# Varying a nanobody against a Roadblock/LAMTOR2 domain protein

The target is a Roadblock/LAMTOR2 domain-containing protein from Actinomycetes, possibly a single domain of it. The site is a largely helical surface, where small and hydrophobic side chains lie beside charged ones. The binder is a 117-residue nanobody, numbered sequentially rather than by an antibody scheme. All structures and outcomes here are computed predictions, not measurements.

Target: MASDDDSELIAVMRALREQVVGVTDVAVATRDGLLIAADSGEEVDLDRLAALAAATLGLASGGGAAVDRGVPGQVTLEYSSGYLAVRPVGSTALMVVLGDRGMDLAGFRAHAQAAVEGLGTLLAAEKVHAHTDI

Starting binder: DVQLVESGGGVVQPGGSLRLSCVASGYTSDILFMGWYRQAPGKEREKVAHILDNGKINYADSAKGRFTISRDESKNTVYLQMNSLRPEDTAAYYCRAMTIPTFPVYWGQGTLVTVSS

The two are predicted to dock like this:
């Protein structure tokens, strides 16, 4: 049975997917690559996606430090058949999306920060509940 | 921007019933979810129940079988029917909502429920 906090996270991810043409899958994971929740198709290997997203954000973080350009705001990987984008969610999590070739990158840029902030707010409440269960 | 107003709290004996209401008003936005939280004295705020825009409902274990969440056709008003009330249900009950497209979270001011003999 999914937790109540996961249901709200999934609703935010679904809303983002519906707001942006071409976004096909959305997931939230820890910076260590552990999946938290997703709104995605059954064919997506979510554990692998979460791990790849964390590695991608880690590389971007090292790159920004190495070239003195700060912390990553977003990483976008363009492939022959689509896109993979990663954004930080607070200090401990990340959001990763998959898009098809028609993904509206400008639309994603317009909506993604609000979604990240919404997810961050919900994750902060989830951490409080998880903490008290110990 | 959006305002949530709860009502229906009060003092009731163990085994009694109360019906809480939460009315959302303000500028039009699509509500992504609405729900009820509660906070007993000295405890952390906890979710009781919520209803999503697609109609999906979830309950906390403490509420299952005794409480029922519902909403009106406009989807701007949400109810919590609380039956078989116990002293441990004594708390301030808060309405919470999130809206699209920017995902702000709104809280009501709360309504007090006291269950005592």
């Amino acid at each position: 049975m999914a937790s109540d906090d996961d249901s709200e996270l999934i609703a935010v991810m679904r809303a983002l997917r519906e707001q942006v043409v071409g976004v096909t899958d959305v997931a939230v994971a820890t910076r260590d690559g552990l999946l938290i929740a997703a709104d995605s198709g059954e064919e997506v290997d979510l554990d692998r996606l979460a791990a790849l997203a964390a590695a991608t954000l880690g590389l971007a973080s090292g790159g920004g430090a190495a070239v003195d350009r700060g912390v990553p705001g977003q990483v976008t990987l363009e492939y022959s058949s689509g896109y993979l984008a990663v954004r930080p969610v607070g200090s401990t999590a990340l959001m990763v999306v998959l898009g098809d070739r028609g993904m509206d990158l400008a639309g994603f840029r317009a909506h993604a920060q609000a979604a990240v902030e919404g997810l961050g707010t919900l994750l902060a409440a989830e951490k409080v509940h998880a903490h008290t269960d110990i | 921007d959006v305002q949530l107003v709860e009502s229906g709290g009060g003092v009731v004996q163990p085994g009694g019933s109360l019906r809480l209401s939460c009315v959302a008003s303000g500028y039009t936005s699509d509500i992504l979810f609405m729900g009820w939280y509660r906070q007993a004295p000295g405890k952390e705020r906890e979710k009781v129940a919520h209803i999503l825009d697609n109609g999906k409902i979830n309950y906390a274990d403490s509420a299952k079988g005794r409480f029922t969440i519902s909403r009106d056709e406009s989807k701007n008003t949400v109810y919590l029917q609380m039956n078989s009330l116990r002293p441990e249900d004594t708390a301030a009950y808060y309405c919470r909502a999130m809206t699209i497209p920017t995902f702000p979270v709104y809280w009501g001011q709360g309504t007090l429920v006291t269950v005592s003999s």

Each variant is built from the best design so far, called the reference, and compared with it.

## 1. D30S, N54D and P104I

Binder Asp30 (CDR1) and Pro104 (CDR3) have no steady target contact, while Asn54 (CDR2) grazes target Arg14. The trio is likely an improvement in predicted binding, and becomes the reference.

Ser30 and Ile104 stay out of contact, and Asp54 still only grazes Arg14. Binder Phe103 gains packing on target Gln19, while binder Pro101 loses its backbone hydrogen bond to that residue. A negative charge near the arginine may help, but no replacement can be credited alone.

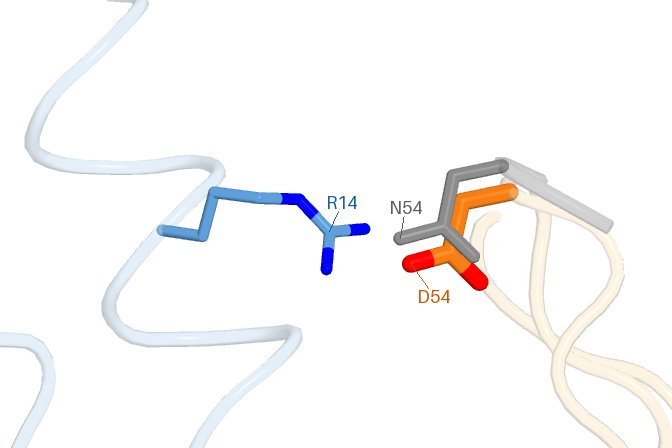
N54D beside target Arg14, with the old side chain gray, the new one orange and the target blue, as in all close-ups. Throughout, dashed lines are the polar contacts of just the one model drawn; the description keeps to bonds found in a majority of the models.

## 2. L32I and M98F

Binder Leu32 (CDR1) rests on target Ala11 and Val12, and Met98 (CDR3) on target Val12, Gly118 and Leu122. Computed for this pair: much weaker binding, so the reference stays.

Both new residues keep those partners, and CDR3 adds packing on target Ala15 and Leu16, but binder Lys47 loses its salt bridge to target Glu8. A rigid ring may fit less comfortably than flexible methionine, though the contacts hardly explain so large a drop.

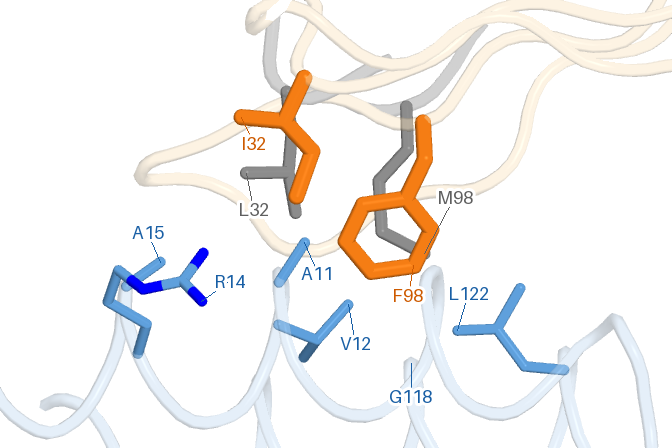
M98F and L32I around target Ala11, Val12, Gly118 and Leu122.

## 3. L32I and F103T

The replacement of Leu32 recurs, now with one at binder Phe103 (CDR3), which covers target Val12, Ala15, Gln19, Ala114 and Ala115. Predicted binding is far worse than that of the reference, which is kept.

The model cannot place this variant reliably. Threonine is probably too small and polar to cover the alanine-rich patch, although L32I may share the blame.

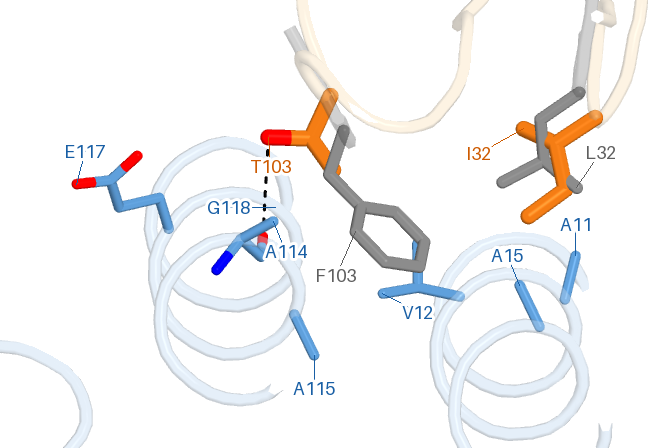
F103T and L32I near target Ala11, Val12, Ala15, Ala114 and Ala115.

## 4. F33Y, K56S and F103Y

Binder Phe33 (CDR1) lies against target Glu8, Lys56 (CDR2) has no steady partner, and Phe103 covers the alanine-rich patch. In the model, these replacements appear to compromise binding severely, and are dropped.

Ser56 stays free and both tyrosines keep most of the old packing. Tyr103 adds hydrogen bonds to target Gln19 and the Leu16 backbone, while binder Asn58 loses its bond to target Ser7. The new bonds may not repay the cost of removing water from the hydroxyl groups.

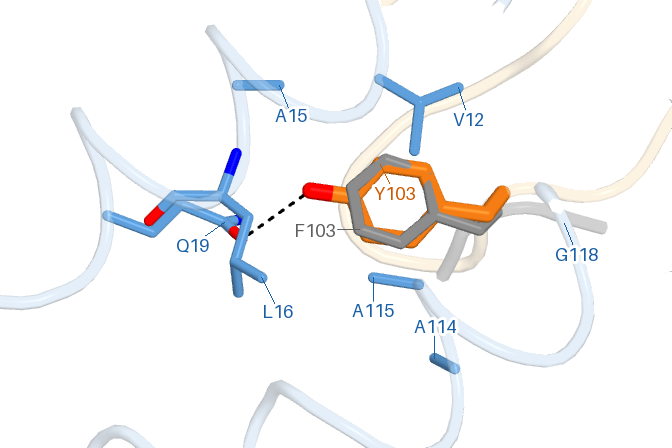
F103Y among target Val12, Ala15, Leu16, Gln19 and Ala115.

## 5. L52G, M98L and V105Y

Binder Leu52 (CDR2) packs against target Ser7, Met98 against the target's Val12, Gly118 and Leu122, and Val105 (CDR3) against target Thr121. Following these replacements, the complex shows greatly impaired predicted binding, and the reference stands.

No dependable pose emerges. Glycine removes a packing side chain, leucine branches where methionine does not, and tyrosine needs more room than valine; any of these could disturb the fit.

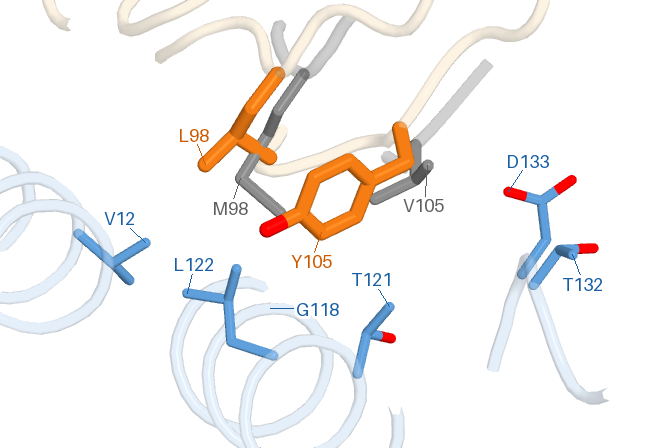
V105Y and M98L near target Val12, Gly118, Thr121 and Leu122.

## 6. S29G and T102S

Binder Ser29 (CDR1) makes no lasting contact, and Thr102 (CDR3) brushes target Ala114. The pair is likely an improvement in modelled binding, and is carried forward as the new reference.

Gly29 and Ser102 engage the target no more than their predecessors. Elsewhere, binder Leu32 and Ile100 gain packing on target Ala15, and framework Glu44 on target Thr132. Smaller side chains may let the loops settle against the helix.

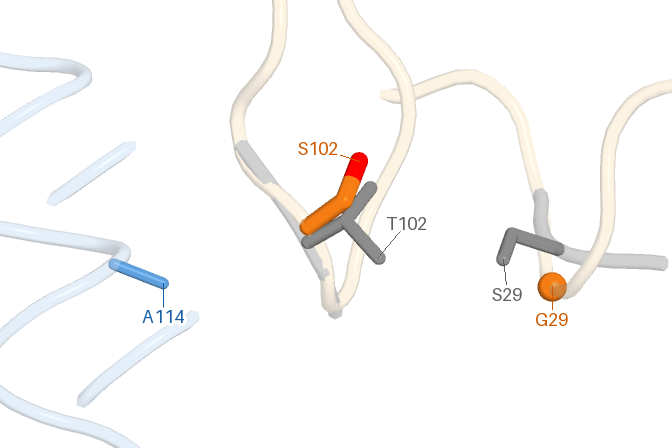
T102S and S29G, with target Ala114.

## 7. L52N, N58D and S102P

Binder Leu52 rests on target Ser7, Asn58 (CDR2) hydrogen-bonds to that serine and packs on target Asp4, and Ser102 brushes target Ala114. Computed for this variant: far weaker binding, leaving the reference in place.

The pose shifts. Asn52 only skims target Ala11, Asp58 barely reaches Ser7, and Pro102 has no steady contact. Binder His50 loses its own hydrogen bond to Ser7, though binder Asp54 now pairs with target Arg14. Aspartate at 58 may be repelled by the target's acidic Asp4 and Glu8.

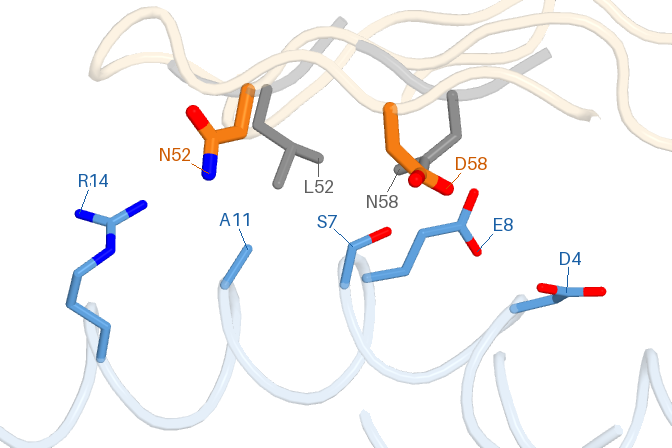
L52N and N58D near target Asp4, Ser7, Glu8 and Ala11.

## 8. L32V, F33W and P101Q

Binder Leu32 now covers target Ala11, Val12 and Ala15, and Phe33 meets target Glu8 and Leu122. Pro101 (CDR3) lightly touches target Gln19, His111 and Ala114. Binding after these replacements is predicted to be much worse than the reference's, so none is kept.

The variant has no trustworthy pose. Shortening one CDR1 side chain while enlarging its neighbor may spoil their joint fit, and losing proline may loosen CDR3.

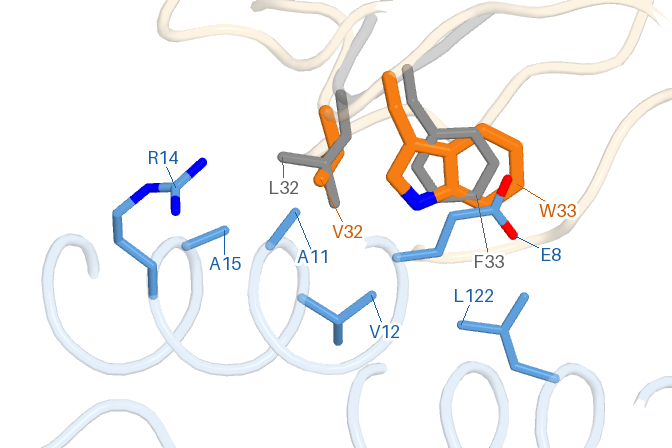
L32V and F33W near target Glu8, Ala11, Val12, Ala15 and Leu122.

## 9. D54E and S102D

Binder Asp54 and Ser102 only graze target Arg14 and Ala114, respectively. In the prediction, the pair appears to be roughly neutral, and the reference is retained.

The longer Glu54 forms a salt bridge with Arg14, Asp102 stays peripheral, and binder Glu44 leaves target Thr132. The bridge may be worth little if it is exposed to water, or its benefit may be offset.

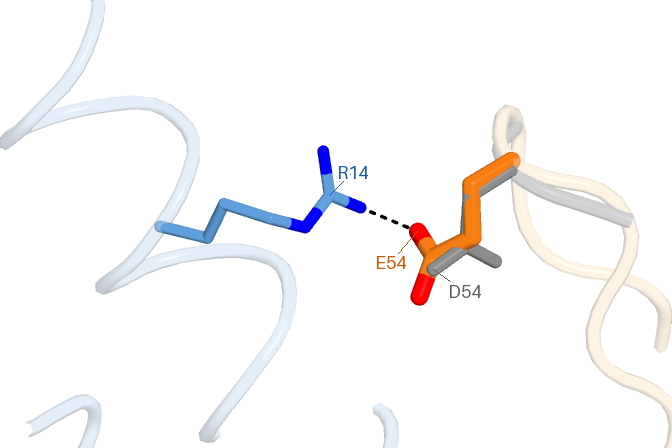
D54E beside target Arg14.

## 10. P101G, S102R and V105E

In CDR3, Pro101 and Ser102 lie lightly against the target around Ala114, and Val105 packs on target Thr121. Following these replacements, the modelled complex shows sharply impaired binding, and they are discarded.

Gly101 and Arg102 remain marginal, and Glu105 barely meets Thr121. Binder Met98 loses target Val12 and Gly118, and binder Leu32 loses target Ala15. A floppier, more charged loop seems to weaken the hydrophobic packing, and new polar links to target Asp4 and Arg14 do not compensate.

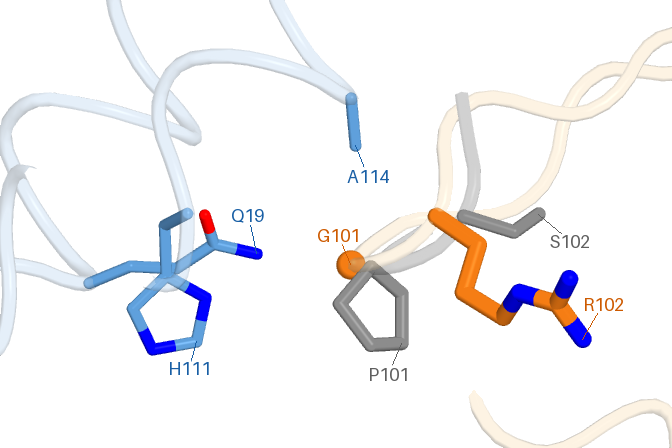
P101G and S102R near target Gln19, His111 and Ala114.

## 11. D53E, N58G and S102L

Binder Asp53 (CDR2) forms a salt bridge with target Arg14, Asn58 holds target Asp4 and Ser7, and Ser102 brushes target Ala114. This set is likely a setback for predicted binding, so the reference continues.

Glu53 keeps the charge but loses the bridge, Gly58 only skims Asp4, and Leu102 adds no real packing. Binder Asp54 takes over Arg14, and binder His50 and Tyr59 gain contacts with Asp4. These substitutes apparently fall short of the original CDR2 arrangement.

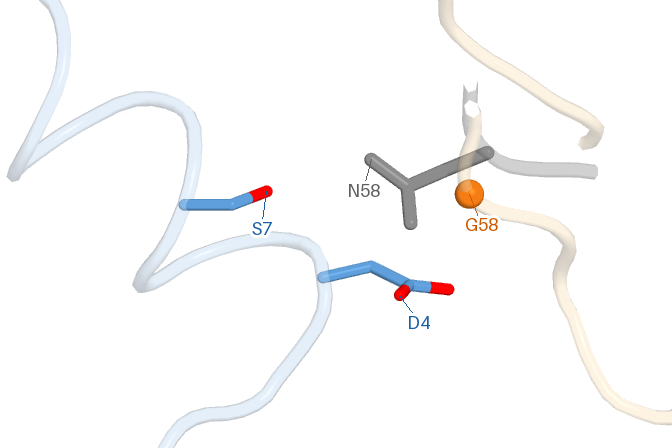
N58G beside target Asp4 and Ser7.

## 12. L32F and F103L

Binder Leu32 and Phe103 share target Val12 and Ala15, with Phe103 extending to target Gln19, Ala114 and Ala115. Computed for exchanging their side chains: much weaker binding, and the reference holds.

No convincing complex is modelled. Overall composition is unchanged, so the placement of the ring and the branched chain probably matters, beyond hydrophobicity alone.

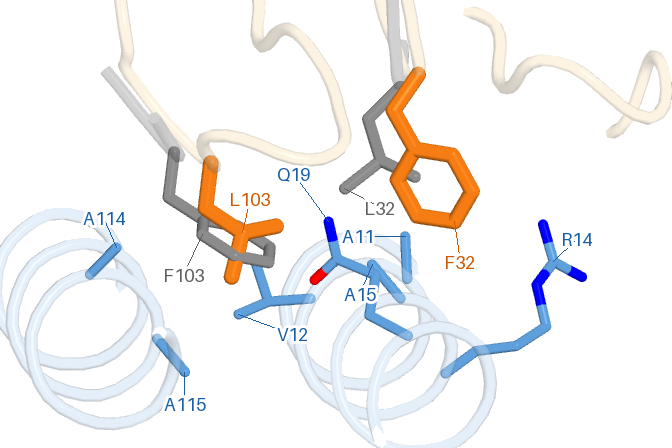
F103L and L32F around target Ala11, Val12, Ala15, Ala114 and Ala115.

## 13. D53S and R96D

Binder Asp53 pairs with target Arg14, and binder Arg96 (CDR3) with target Glu8. Expected binding after these replacements is far below that of the reference, which stays.

Neither new residue holds a contact, the pose moves, and binder His50 and Asn58 lose their hydrogen bonds to target Ser7. The two salt bridges probably help orient the binder, and Asp96 may also repel Glu8.

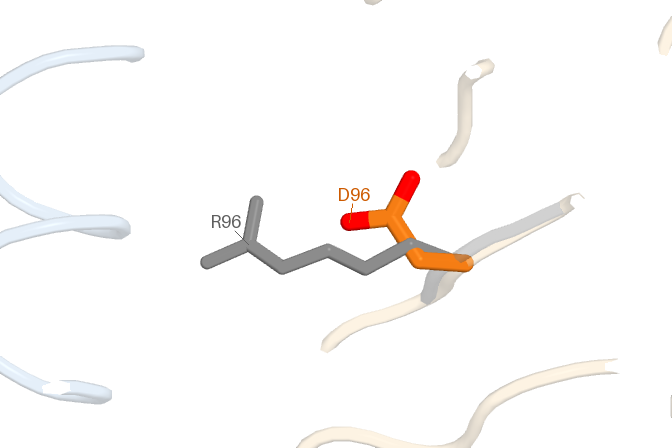
R96D, with the old binder laid onto the variant's pose and no target residue near enough to draw.

## 14. F33Y, D53N and S102P

Binder Phe33 packs on target Glu8 and Leu122, Asp53 bridges to target Arg14, and Ser102 skims target Ala114. By computation, the combination appears to damage binding heavily, and is set aside.

The binder's placement is uncertain. Asparagine lacks the charge for a salt bridge, but F33Y and S102P each occur in an earlier poorly rated variant too, so the cause is unresolved.

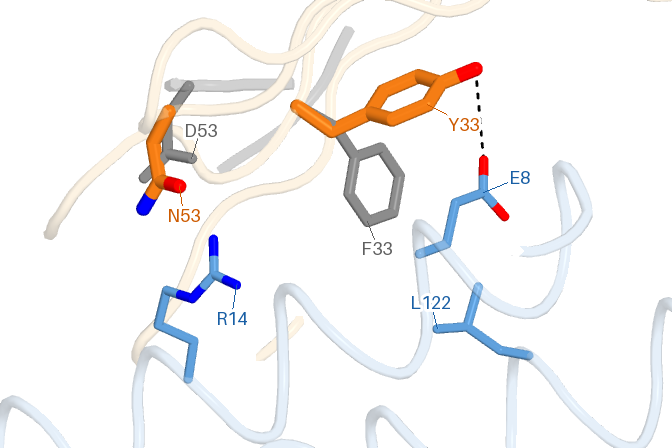
F33Y and D53N near target Glu8, Arg14 and Leu122.

## 15. D53Y, N58K and P101G

Binder Asp53 and Asn58 make polar links to target Arg14 and Ser7, while Pro101 grazes target Gln19, His111 and Ala114. Following these replacements, the complex shows impaired predicted binding, and the reference is unchanged.

Tyr53 finds no steady partner, and Gly101 stays marginal. Lys58 only brushes target Asp4 and Ser7, despite a charge that complements Asp4. Binder Leu32 and Ile100 also lose target Ala15. At position 58, hydrogen-bond geometry may count for more than charge.

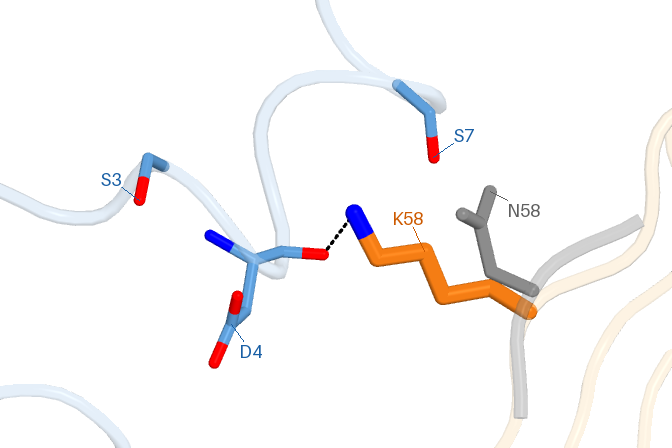
N58K near target Ser3, Asp4 and Ser7.

## 16. D54Y, R96L and M98K

Binder Asp54 grazes target Arg14, Arg96 pairs with target Glu8, and Met98 sits on target Val12, Gly118 and Leu122. The set is likely a major setback for computed binding, and is not kept.

The model finds no reliable arrangement. Leucine cannot pair with Glu8, and lysine would bring charge to a nonpolar patch, so both plausibly mismatch the surface.

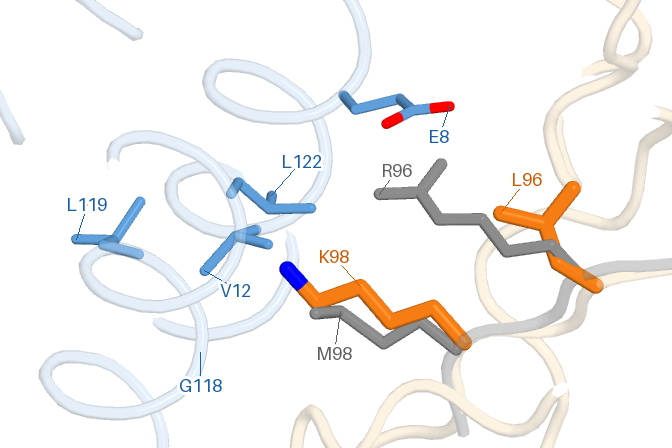
M98K and R96L near target Glu8, Val12, Gly118 and Leu122, with the variant laid onto the reference's pose.

## 17. F33I and P101S

Binder Phe33 spans target Glu8 and Leu122, and Pro101 lies at the margin near target Gln19. Computed for the pair: weaker binding, so the reference remains.

Ile33 keeps Glu8 but loses Leu122, and Ser101 has no steady contact. Binder Asn58 switches its hydrogen bond from target Ser7 to Asp4, and new polar links form to target Arg14 and Gln19. The ring's reach or the proline's stiffness may matter more than these additions.

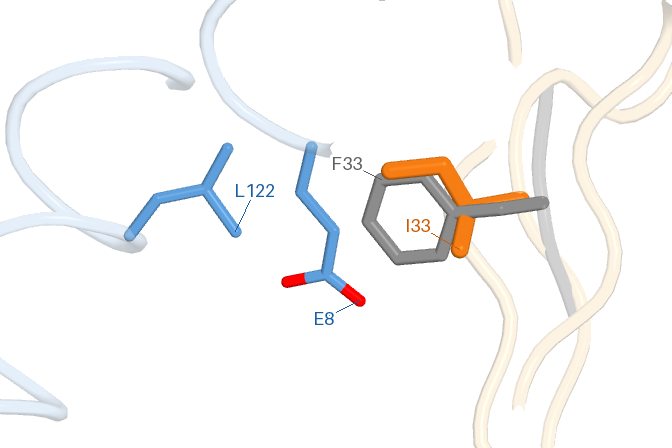
F33I with target Glu8 and Leu122.

## 18. M98T and S102F

Binder Met98 packs on target Val12, Gly118 and Leu122, while Ser102 just touches target Ala114. Predicted binding after these replacements is much poorer than that of the reference, and neither is adopted.

The pose cannot be trusted. Threonine probably lacks methionine's reach across the patch, though the bulk of Phe102 may also interfere.

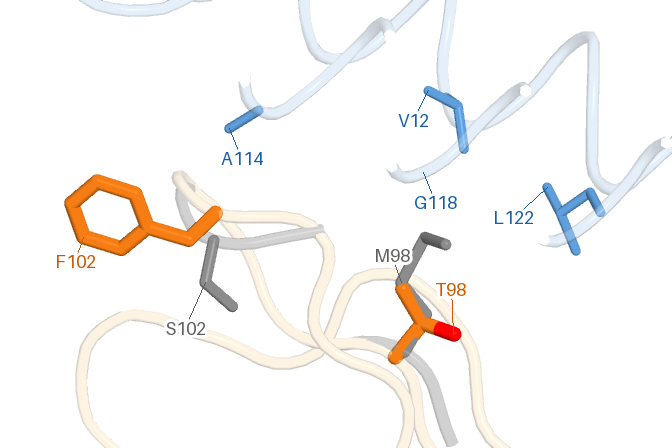
M98T and S102F near target Val12, Ala114, Gly118 and Leu122.

## The resulting design

Variant 6 is the best overall, carrying S29G, D30S, N54D, T102S and P104I. Its interface is modelled with confidence, and its predicted binding is far better than the starting binder's.

Final binder: DVQLVESGGGVVQPGGSLRLSCVASGYTGSILFMGWYRQAPGKEREKVAHILDDGKINYADSAKGRFTISRDESKNTVYLQMNSLRPEDTAAYYCRAMTIPSFIVYWGQGTLVTVSS

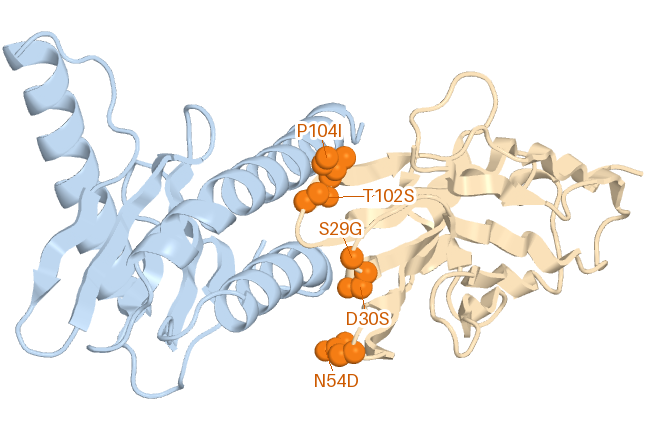
The whole final complex, with the target pale blue, the binder pale orange and side chains that differ from the start as orange spheres.

## What this target wants

The predictions favor closely fitted hydrophobic side chains over the target's Ala11, Val12, Ala15, Ala114, Ala115, Gly118 and Leu122. The binder supplies leucine at 32, flexible methionine at 98 and phenylalanine at 33 and 103, supported by Ile100 and Val105. Every variant altering 32, 33, 98 or 103 is predicted to bind worse, although none tests a replacement alone.

Around this patch, the predictions favor binder Lys47 and Arg96 opposite target Glu8, and short, acidic Asp53 opposite target Arg14. Binder His50 and Asn58 provide hydrogen bonds to target Ser7, with Leu52 packed alongside.

The predicted gains come from replacements at the margins, which leave these main side chains intact. The model argues against resizing the central hydrophobic residues, adding charge or hydroxyl groups among them, or removing the original salt bridges. An extra polar contact is no assurance of tighter predicted binding.